The target was an NAD(P)H nitrite reductase from Planctomycetota, or possibly a single domain of that enzyme.

Target sequence: MKDDDELCICFHVSRRKVVQYIRVEKPSRVSQLSQCFGAGTGCGWCRPYLKQLMQQERPESLELPNAEAYASRRIEYRQQHP

The site combined loops and helices. The loops supplied C10, F11, H12, R29 and a glycine-rich stretch from F37 to G44, while the helices supplied polar S31, Q32, S34, Q35 and Y77 and basic R47, K51 and R78. The binder was an antibody Fv with a heavy chain (HC) and a light chain (LC).

Starting sequences: VH: QVQLQESGPGLVKPSETLSLTCTVSGFSISLALWHWVRQAPGKGLEWLGVISYKGTTEYNTPFTSRLTISVDTSKNQFSLKLSSVTAADTAVYYCARQSRSAFDHWGQGTLVTVSS VL: EIVLTQSPDFQSVTPKEKVTITCRASQSVGDFLHWYQQKPDQSPKLLIKQADELLSGIPSRFSGSGSGTDFTLTINSLEAEDAATYYCQQMIRFPQTFGQGTKLEIK

In silico complex, binder last:
């Protein structure tokens, strides 16, 4: 996943915006990331990845799936959680 | 200084389309998420749907076949169309902003009555 | 769909008393739960976000607690202007839903 790829697809929140929010605001709970343009308040797909980013000392270095794989797995997730 | 204002016809005939516009002033529509919520007289709040500035929408399940939410970034507005209305669609309709985690600004609401 | 059930539906309360309103979710919402106040003929007003975070400008007599499925809004010493209907809302996943409301009236 590149920096400008969407981490929260529902609300078009990029990885860059989330990583920047984490570095500046240093949230302690995943729900506090919703202050970053509503991230995590939509379909729920991105919340495990948001949690992983928060647990990193260097969140910018976390390896995430590329945009195509990430989006296609989200489609499967949404079919299981209508 | 942020203001949301609903506008549109207050009376709609059964089977026709309810159409409302929310005009946003003092804030750029591209910086938040925009919701429609309604409240039937004497009843609770019912979430209808959300739109992003890019036009991506999500609708509450009962409304997926009848509801269209759209955005016009050049006019700083977003809109609601609800087709095939019945008396059950009589309600006060609110637009609301989600800039962060919750609905932090609401319009004043507009009553729409569905009647012959 | 996540159903939020509030208790009580209605309560008549004497000023200065402590008021407790509950919200129970049909499945876990974590702390993605918000509380709104709606006075007669007015739009809803956000009071508390993320279960327990009081918004700036809201009196300190209001507080929220809970996580998962069981949440509480407390008004420590009720004032006359607190007469309103109170709604909880979950935003953990679509469709976003509200509780049925709790109406508080002053005796």
């Amino acid at each position: 996943m590149k920096d400008d790829d969407e981490l929260c697809i529902c609300f078009h929140v990029s990885r860059r915006k989330v990583v920047q929010y984490i570095r500046v605001e240093k949230p302690s709970r995943v729900s506090q990331l919703s202050q970053c343009f509503g991230a995590g308040t939509g379909c729920g797909w991105c919340r495990p990845y948001l949690k992983q980013l928060m647990q990193q000392e260097r969140p910018e270095s976390l390896e995430l799936p590329n945009a195509e794989a990430y989006a296609s797995r989200r489609i499967e997730y949404r079919q299981q959680h209508p | 200084q942020v203001q949301l204002q609903e506008s549109g016809p207050g009376l709609v005939k059964p089977s026709e389309t309810l159409s409302l516009t929310c005009t946003v002033s003092g804030f750029s529509i591209s910086l938040a998420l925009w919701h429609w919520v309604r409240q039937a007289p004497g009843k609770g709040l019912e979430w209808l749907g959300v739109i992003s500035y890019k036009g991506t929408t999500e609708y509450n399940t009962p409304f997926t076949s009848r509801l269209t939410i759209s955005v016009d970034t050049s006019k700083n507005q977003f809109s609601l169309k609800l087709s095939s209305v019945t008396a059950a669609d009589t309600a006060v309709y609110y637009c609301a902003r989600q800039s962060r985690s919750a609905f932090d600004h609401w319009g004043q609401g507009t009553l729409v009555t569905v009647s012959s | 769909e996540i159903v939020l059930t509030q208790s009580p539906d209605f309560q008549s309360v004497t000023p200065k008393e402590k008021v407790t309103i509950t919200c129970r979710a049909s499945q876990s919402v974590g702390d993605f739960l918000h509380w709104y106040q709606q006075k007669p003929d007015q739009s809803p007003k956000l009071l508390i976000k993320q279960a327990d975070e009081l918004l700036s400008g809201i009196p300190s007599r209001f507080s929220g607690s809970g996580s998962g499925t069981d949440f509480t809004l407390t008004i420590n010493s009720l004032e006359a202007e607190d007469a309103a209907t109170y709604y909880c809302q979950q935003m953990i996943r679509f469709p976003q839903t509200f509780g049925q409301g709790t109406k508080l009236e002053i005796k």

Numbering is sequential along each chain, and residues without an HC or LC label belong to the target. All structures and outcomes here were computed, and none was measured. A script made each set of swaps in the working design, meaning the best one so far.

## Design 1: HC K54→S

The swap replaced a long, positive side chain in CDR-H2 with a short hydroxyl. The starting antibody had no reliable placement on the target, so the lysine's partners were unknown. Predicted binding was weaker, and no dependable contacts were available to explain why.

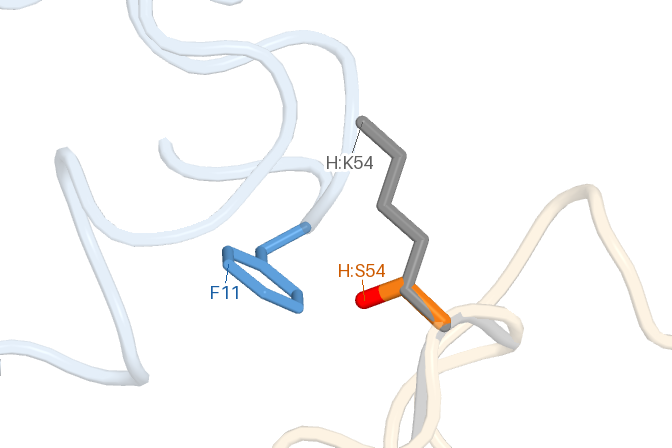
HC K54→S near target F11, with the old side chain in gray, the new one in orange and the target in blue. Dashes in these pictures mark polar contacts in a single prediction; the discussion ignores those that don't recur across predictions.

## Design 2: HC S52→N and LC Q96→N

A serine in CDR-H2 grew into an amide, and an amide in CDR-L3 was shortened by one carbon. Neither original residue had established partners. The pair brought a predicted loss that could not be assigned to either swap.

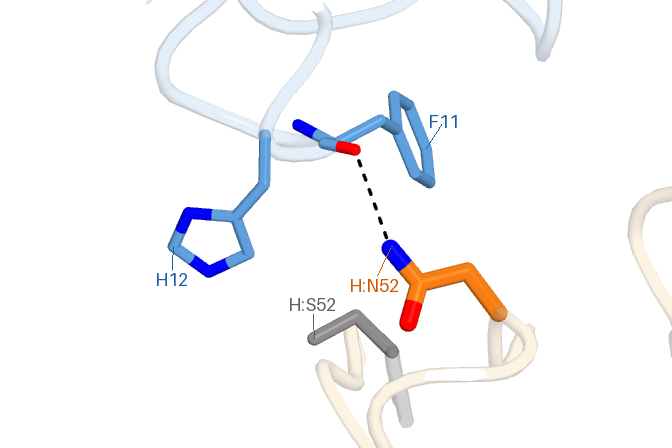
HC S52→N beside target F11 and H12.

## Design 3: HC E58→R

This swap reversed the charge of a CDR-H2 glutamate whose surroundings were uncertain. The modelled interaction got weaker. An added positive charge may have suited the basic site poorly, although the pose was too doubtful to confirm that.

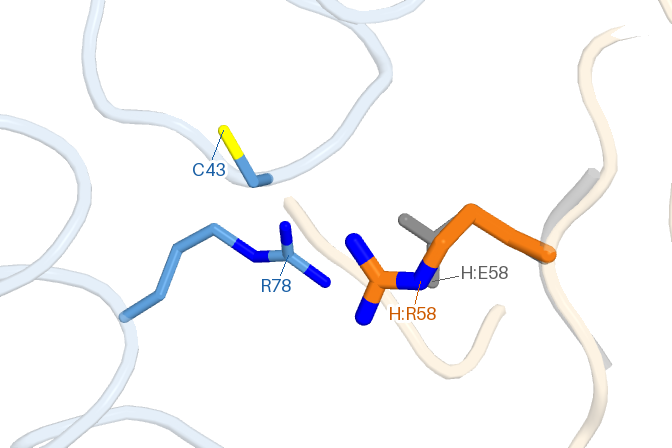
HC E58→R with target C43 and R78.

## Design 4: HC L33→T

A CDR-H1 leucine, also without defined contacts, became a smaller and more polar threonine. The change was predicted to diminish binding. Loss of hydrophobic surface was one possible cause.

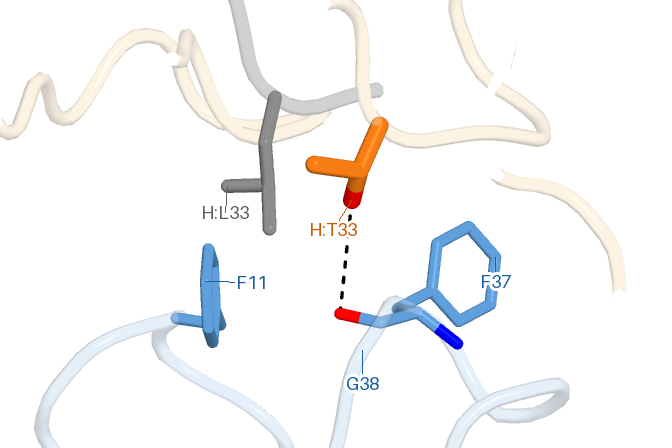
HC L33→T with target F11, F37 and G38.

## Design 5: HC R100→S and LC I92→D

These swaps removed a positive charge from CDR-H3 and put an acid in place of a hydrophobic residue in CDR-L3. What the old side chains touched was unresolved. Predicted binding was weaker, so simply making the antibody more negative was not enough.

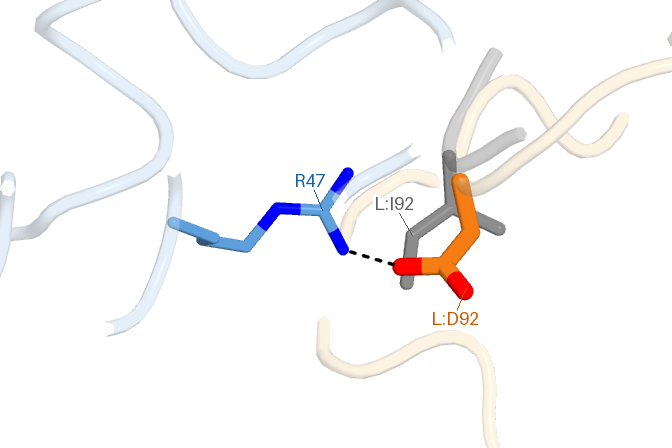
LC I92→D near target R47.

## Design 6: HC R100→T

The same unplaced arginine was exchanged alone, this time for threonine. The result was a predicted loss, with no trustworthy geometry to account for it. The starting antibody remained the working design.

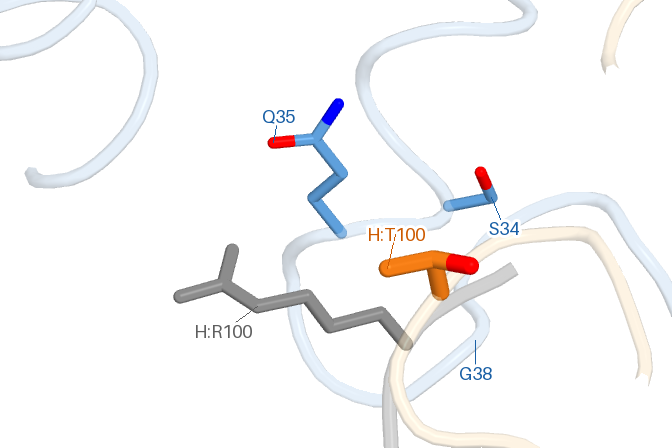
HC R100→T with target S34, Q35 and G38.

## Design 7: LC F94→S

An aromatic ring in CDR-L3, its partners undetermined, gave way to a small polar group. The modelled interaction weakened. The ring may have offered useful surface for burial, but the complex was still too uncertain to show it.

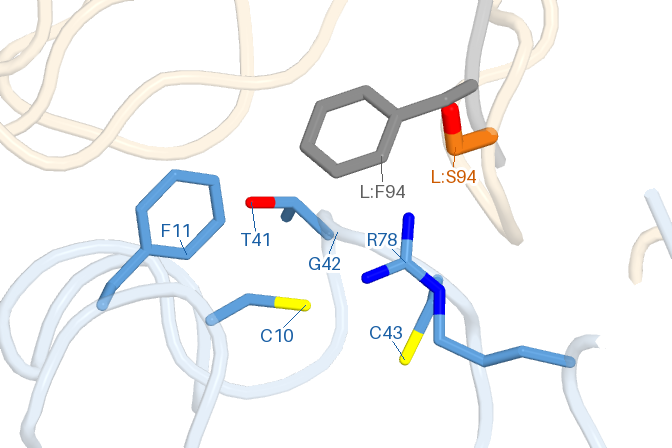
LC F94→S among target C10, F11, T41, G42, C43 and R78.

## Design 8: LC Q50→L

A CDR-L2 glutamine with no assignable contacts became leucine, similar in size but nonpolar. The predicted gain was large, and this became the working design.

The antibody now took up a well-defined position. LC L50 rested against S31 and Q32, and its backbone formed a hydrogen bond to R29. Leucine probably covered this part of the helix without the cost of burying an amide, which needs hydrogen-bond partners once it leaves water.

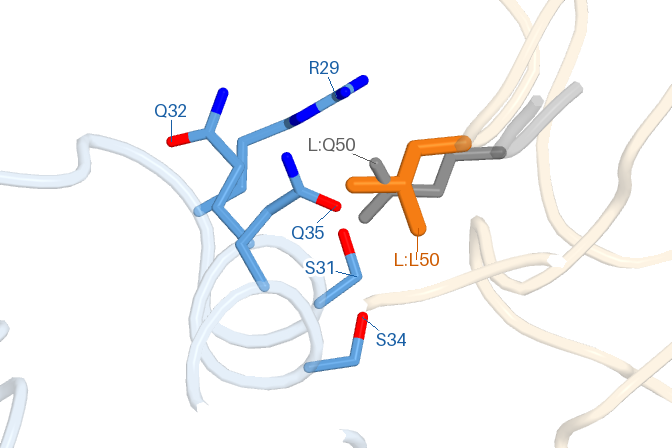
LC Q50→L with target R29, S31, Q32, S34 and Q35.

## Design 9: HC Q98→I

HC Q98 in CDR-H3 made a hydrogen bond to T41. Replacing it with isoleucine was predicted to diminish binding greatly, and the glutamine stayed.

Isoleucine found no lasting partner. Nearby, the backbone hydrogen bonds from HC R100 to G38 and from HC S101 to S34 and Q35 disappeared. A new bond from LC K49 to Q35 and contact between LC F94 and C10 did not compensate. The glutamine seemed both to hold T41 and to position the rest of its loop.

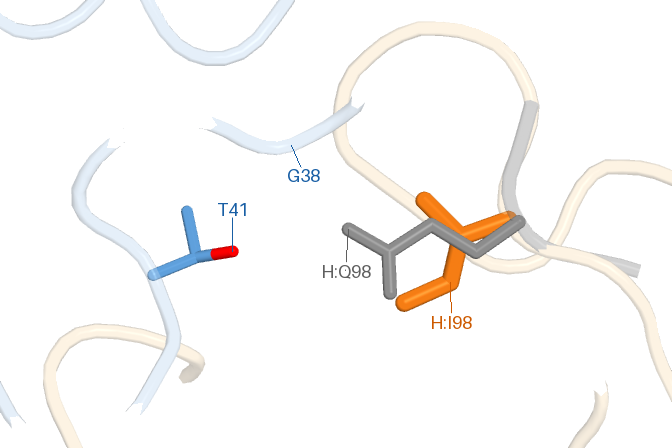
HC Q98→I beside target G38 and T41.

## Design 10: LC R93→T

LC R93 in CDR-L3 lay close to the similarly charged R47. With threonine in its place, predicted binding was essentially unchanged, and the swap was not kept.

Threonine only grazed G42 and C43. Either the repulsion had cost little, as is common for flexible, exposed charges, or its relief was offset by the smaller side chain's poor reach.

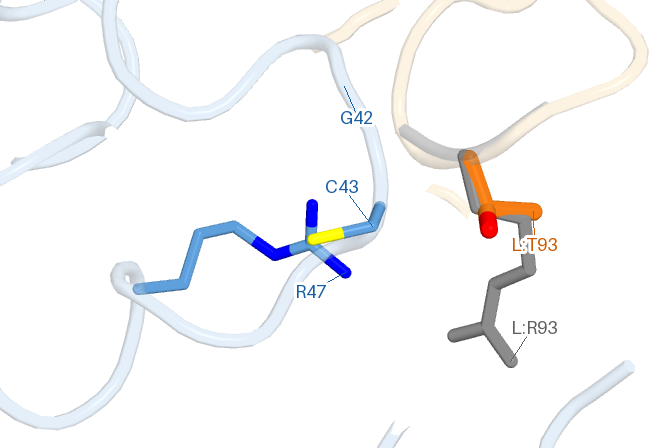
LC R93→T with target G42, C43 and R47.

## Design 11: LC L50→I

The leucine that lay against S31 and Q32 and bonded through its backbone to R29 was swapped for its isomer. The modelled interaction got weaker, so leucine was retained.

Isoleucine kept the same partners, leaving the loss unexplained by local contacts. Elsewhere, Q35 traded a hydrogen bond with the HC S101 backbone for one with HC R100. Since leucine outperformed both glutamine and isoleucine, shape probably mattered along with hydrophobicity, and branching next to the backbone may have shifted the fit.

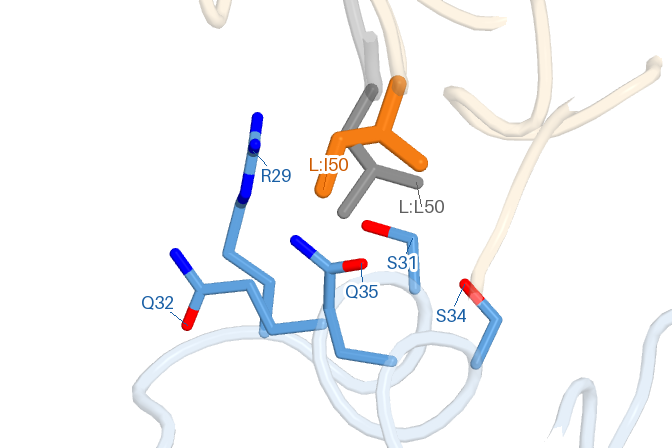
LC L50→I with target R29, S31, Q32, S34 and Q35.

## Design 12: LC F32→L

The ring of LC F32 in CDR-L1 touched S31, T41 and R47. Changing it to leucine was predicted to boost binding, and the swap joined LC L50 in the working design.

Leucine kept the contact with S31, while HC V50 came to lie against F11. A less bulky residue may have let the two proteins settle together better across the interface, despite touching less at its own position.

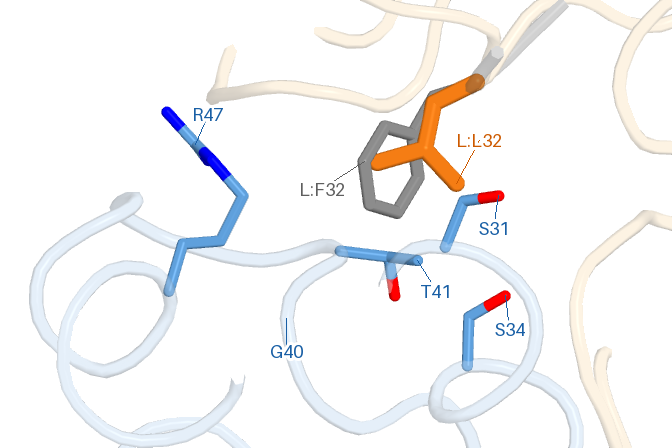
LC F32→L among target S31, S34, G40, T41 and R47.

## Design 13: HC R100→G and LC G30→E

HC R100 leaned on Q35 and shared a main-chain hydrogen bond with G38, whereas LC G30 in CDR-L1 had no consistent partner. Removing the first side chain and giving the second position an acid produced a predicted gain. Both swaps were carried forward.

LC E30 formed salt bridges with R47 and K51, and HC G100 merely brushed S34, Q35 and G38. HC S101 now bonded to S34 through its backbone in place of its side chain. The hydrogen bond from HC S52 to H12 and the salt bridge from HC K54 to E6 were lost. Charge pairing with the basic helix was a plausible source of the gain, but glycine could also have relaxed CDR-H3, and neither swap was tested alone.

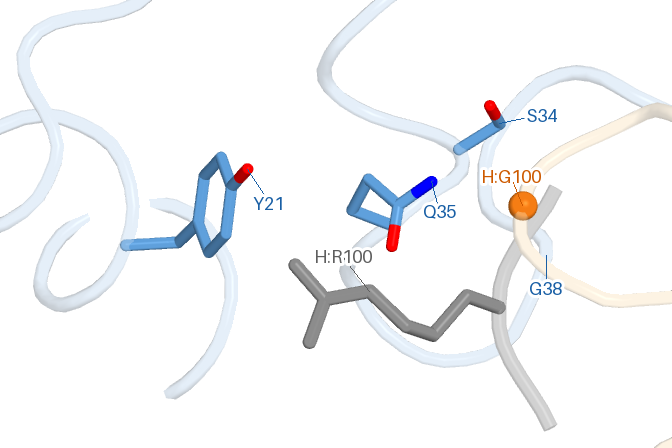
HC R100→G with target Y21, S34, Q35 and G38.

## Design 14: HC V50→A and HC G100→Q

HC V50 in CDR-H2, which touched F11, was trimmed to alanine. HC G100, in faint contact with S34, Q35 and G38, became glutamine. Predicted binding was weaker, and neither swap was adopted.

Alanine no longer reached F11, while glutamine lay along Q35. The links from HC S52 to H12 and HC K54 to E6 returned and LC M91 met T41, but the HC S101 backbone lost its bond to S34. Poorer cover of F11, a disturbed CDR-H3, or both could have been responsible.

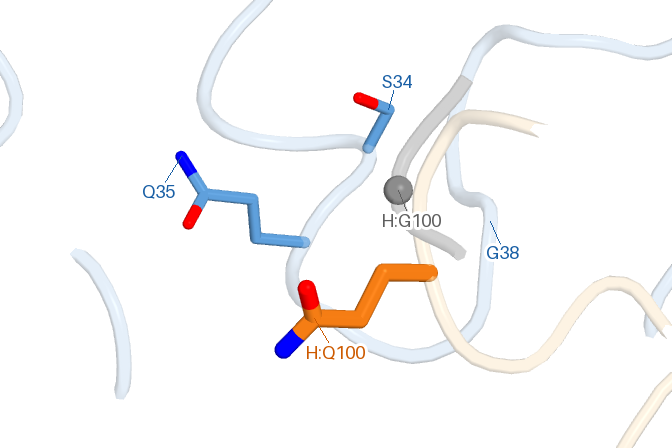
HC G100→Q beside target S34, Q35 and G38.

## Design 15: LC L32→W

In the working design, LC L32 touched S31 and R47. Swapping it for tryptophan caused a large predicted loss.

The indole spread over S31, S34, G40, T41 and R47, and hydrogen bonds appeared from HC S99 to Q35 and from the LC I92 backbone to R47. However, LC E30 lost its salt bridge to R47, and LC F94 lost both its contact with C10 and its main-chain bond to G42. The large ring probably acted as a wedge, consistent with the order at this position: leucine, then phenylalanine, then tryptophan.

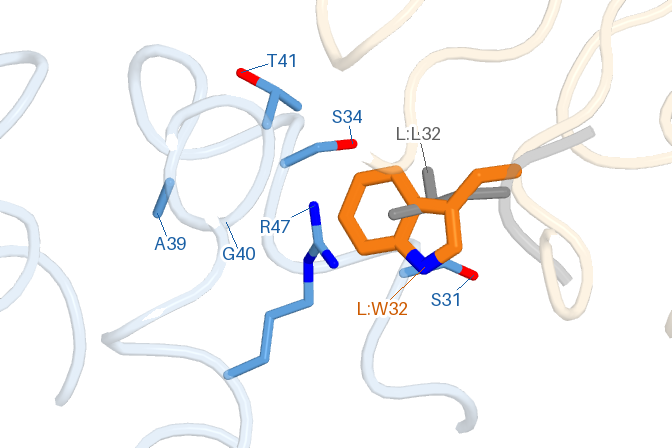
LC L32→W among target S31, S34, A39, G40, T41 and R47.

## The final design and the target's preferences

Design 13 was the best overall, with far stronger predicted binding than the start. It carried LC Q50→L, LC F32→L, LC G30→E and HC R100→G.

Final sequences: VH: QVQLQESGPGLVKPSETLSLTCTVSGFSISLALWHWVRQAPGKGLEWLGVISYKGTTEYNTPFTSRLTISVDTSKNQFSLKLSSVTAADTAVYYCARQSGSAFDHWGQGTLVTVSS VL: EIVLTQSPDFQSVTPKEKVTITCRASQSVEDLLHWYQQKPDQSPKLLIKLADELLSGIPSRFSGSGSGTDFTLTINSLEAEDAATYYCQQMIRFPQTFGQGTKLEIK

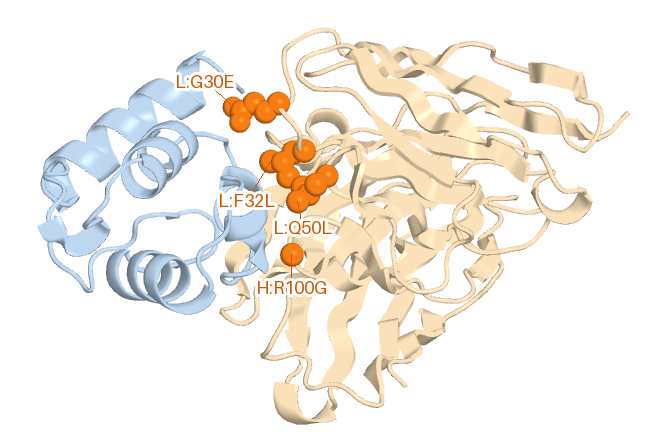
The final complex, with the target in pale blue, the antibody in pale orange and the side chains that differ from the start as orange spheres.

The predictions favored medium-sized aliphatic residues against S31, specifically leucines at LC 32 and LC 50. Acids met the site's basic residues: LC E30 paired with R47 and K51, HC E58 with R78, and LC D31, LC D52 and LC E53 with R29, although those last three were never varied.

The target loops were matched by hydrophobic cover and well-placed hydrogen bonds. HC L33, HC V50 and LC F94 surrounded F11, and HC K54 and HC T56 met H12. HC Q98 and LC Q96 bonded to T41, and the LC F94 backbone to G42. On the neighboring helix, the HC S101 backbone held S34, with glycine acceptable at HC 100 when accompanied by LC E30.

The predictions disfavored aromatic bulk at LC 32, glutamine or isoleucine at LC 50, isoleucine at HC 98, charge reversal at HC 58, and designs that shrank the side chains around F11. They favored residues that fitted while preserving nearby polar bonds over those that merely touched more of the target.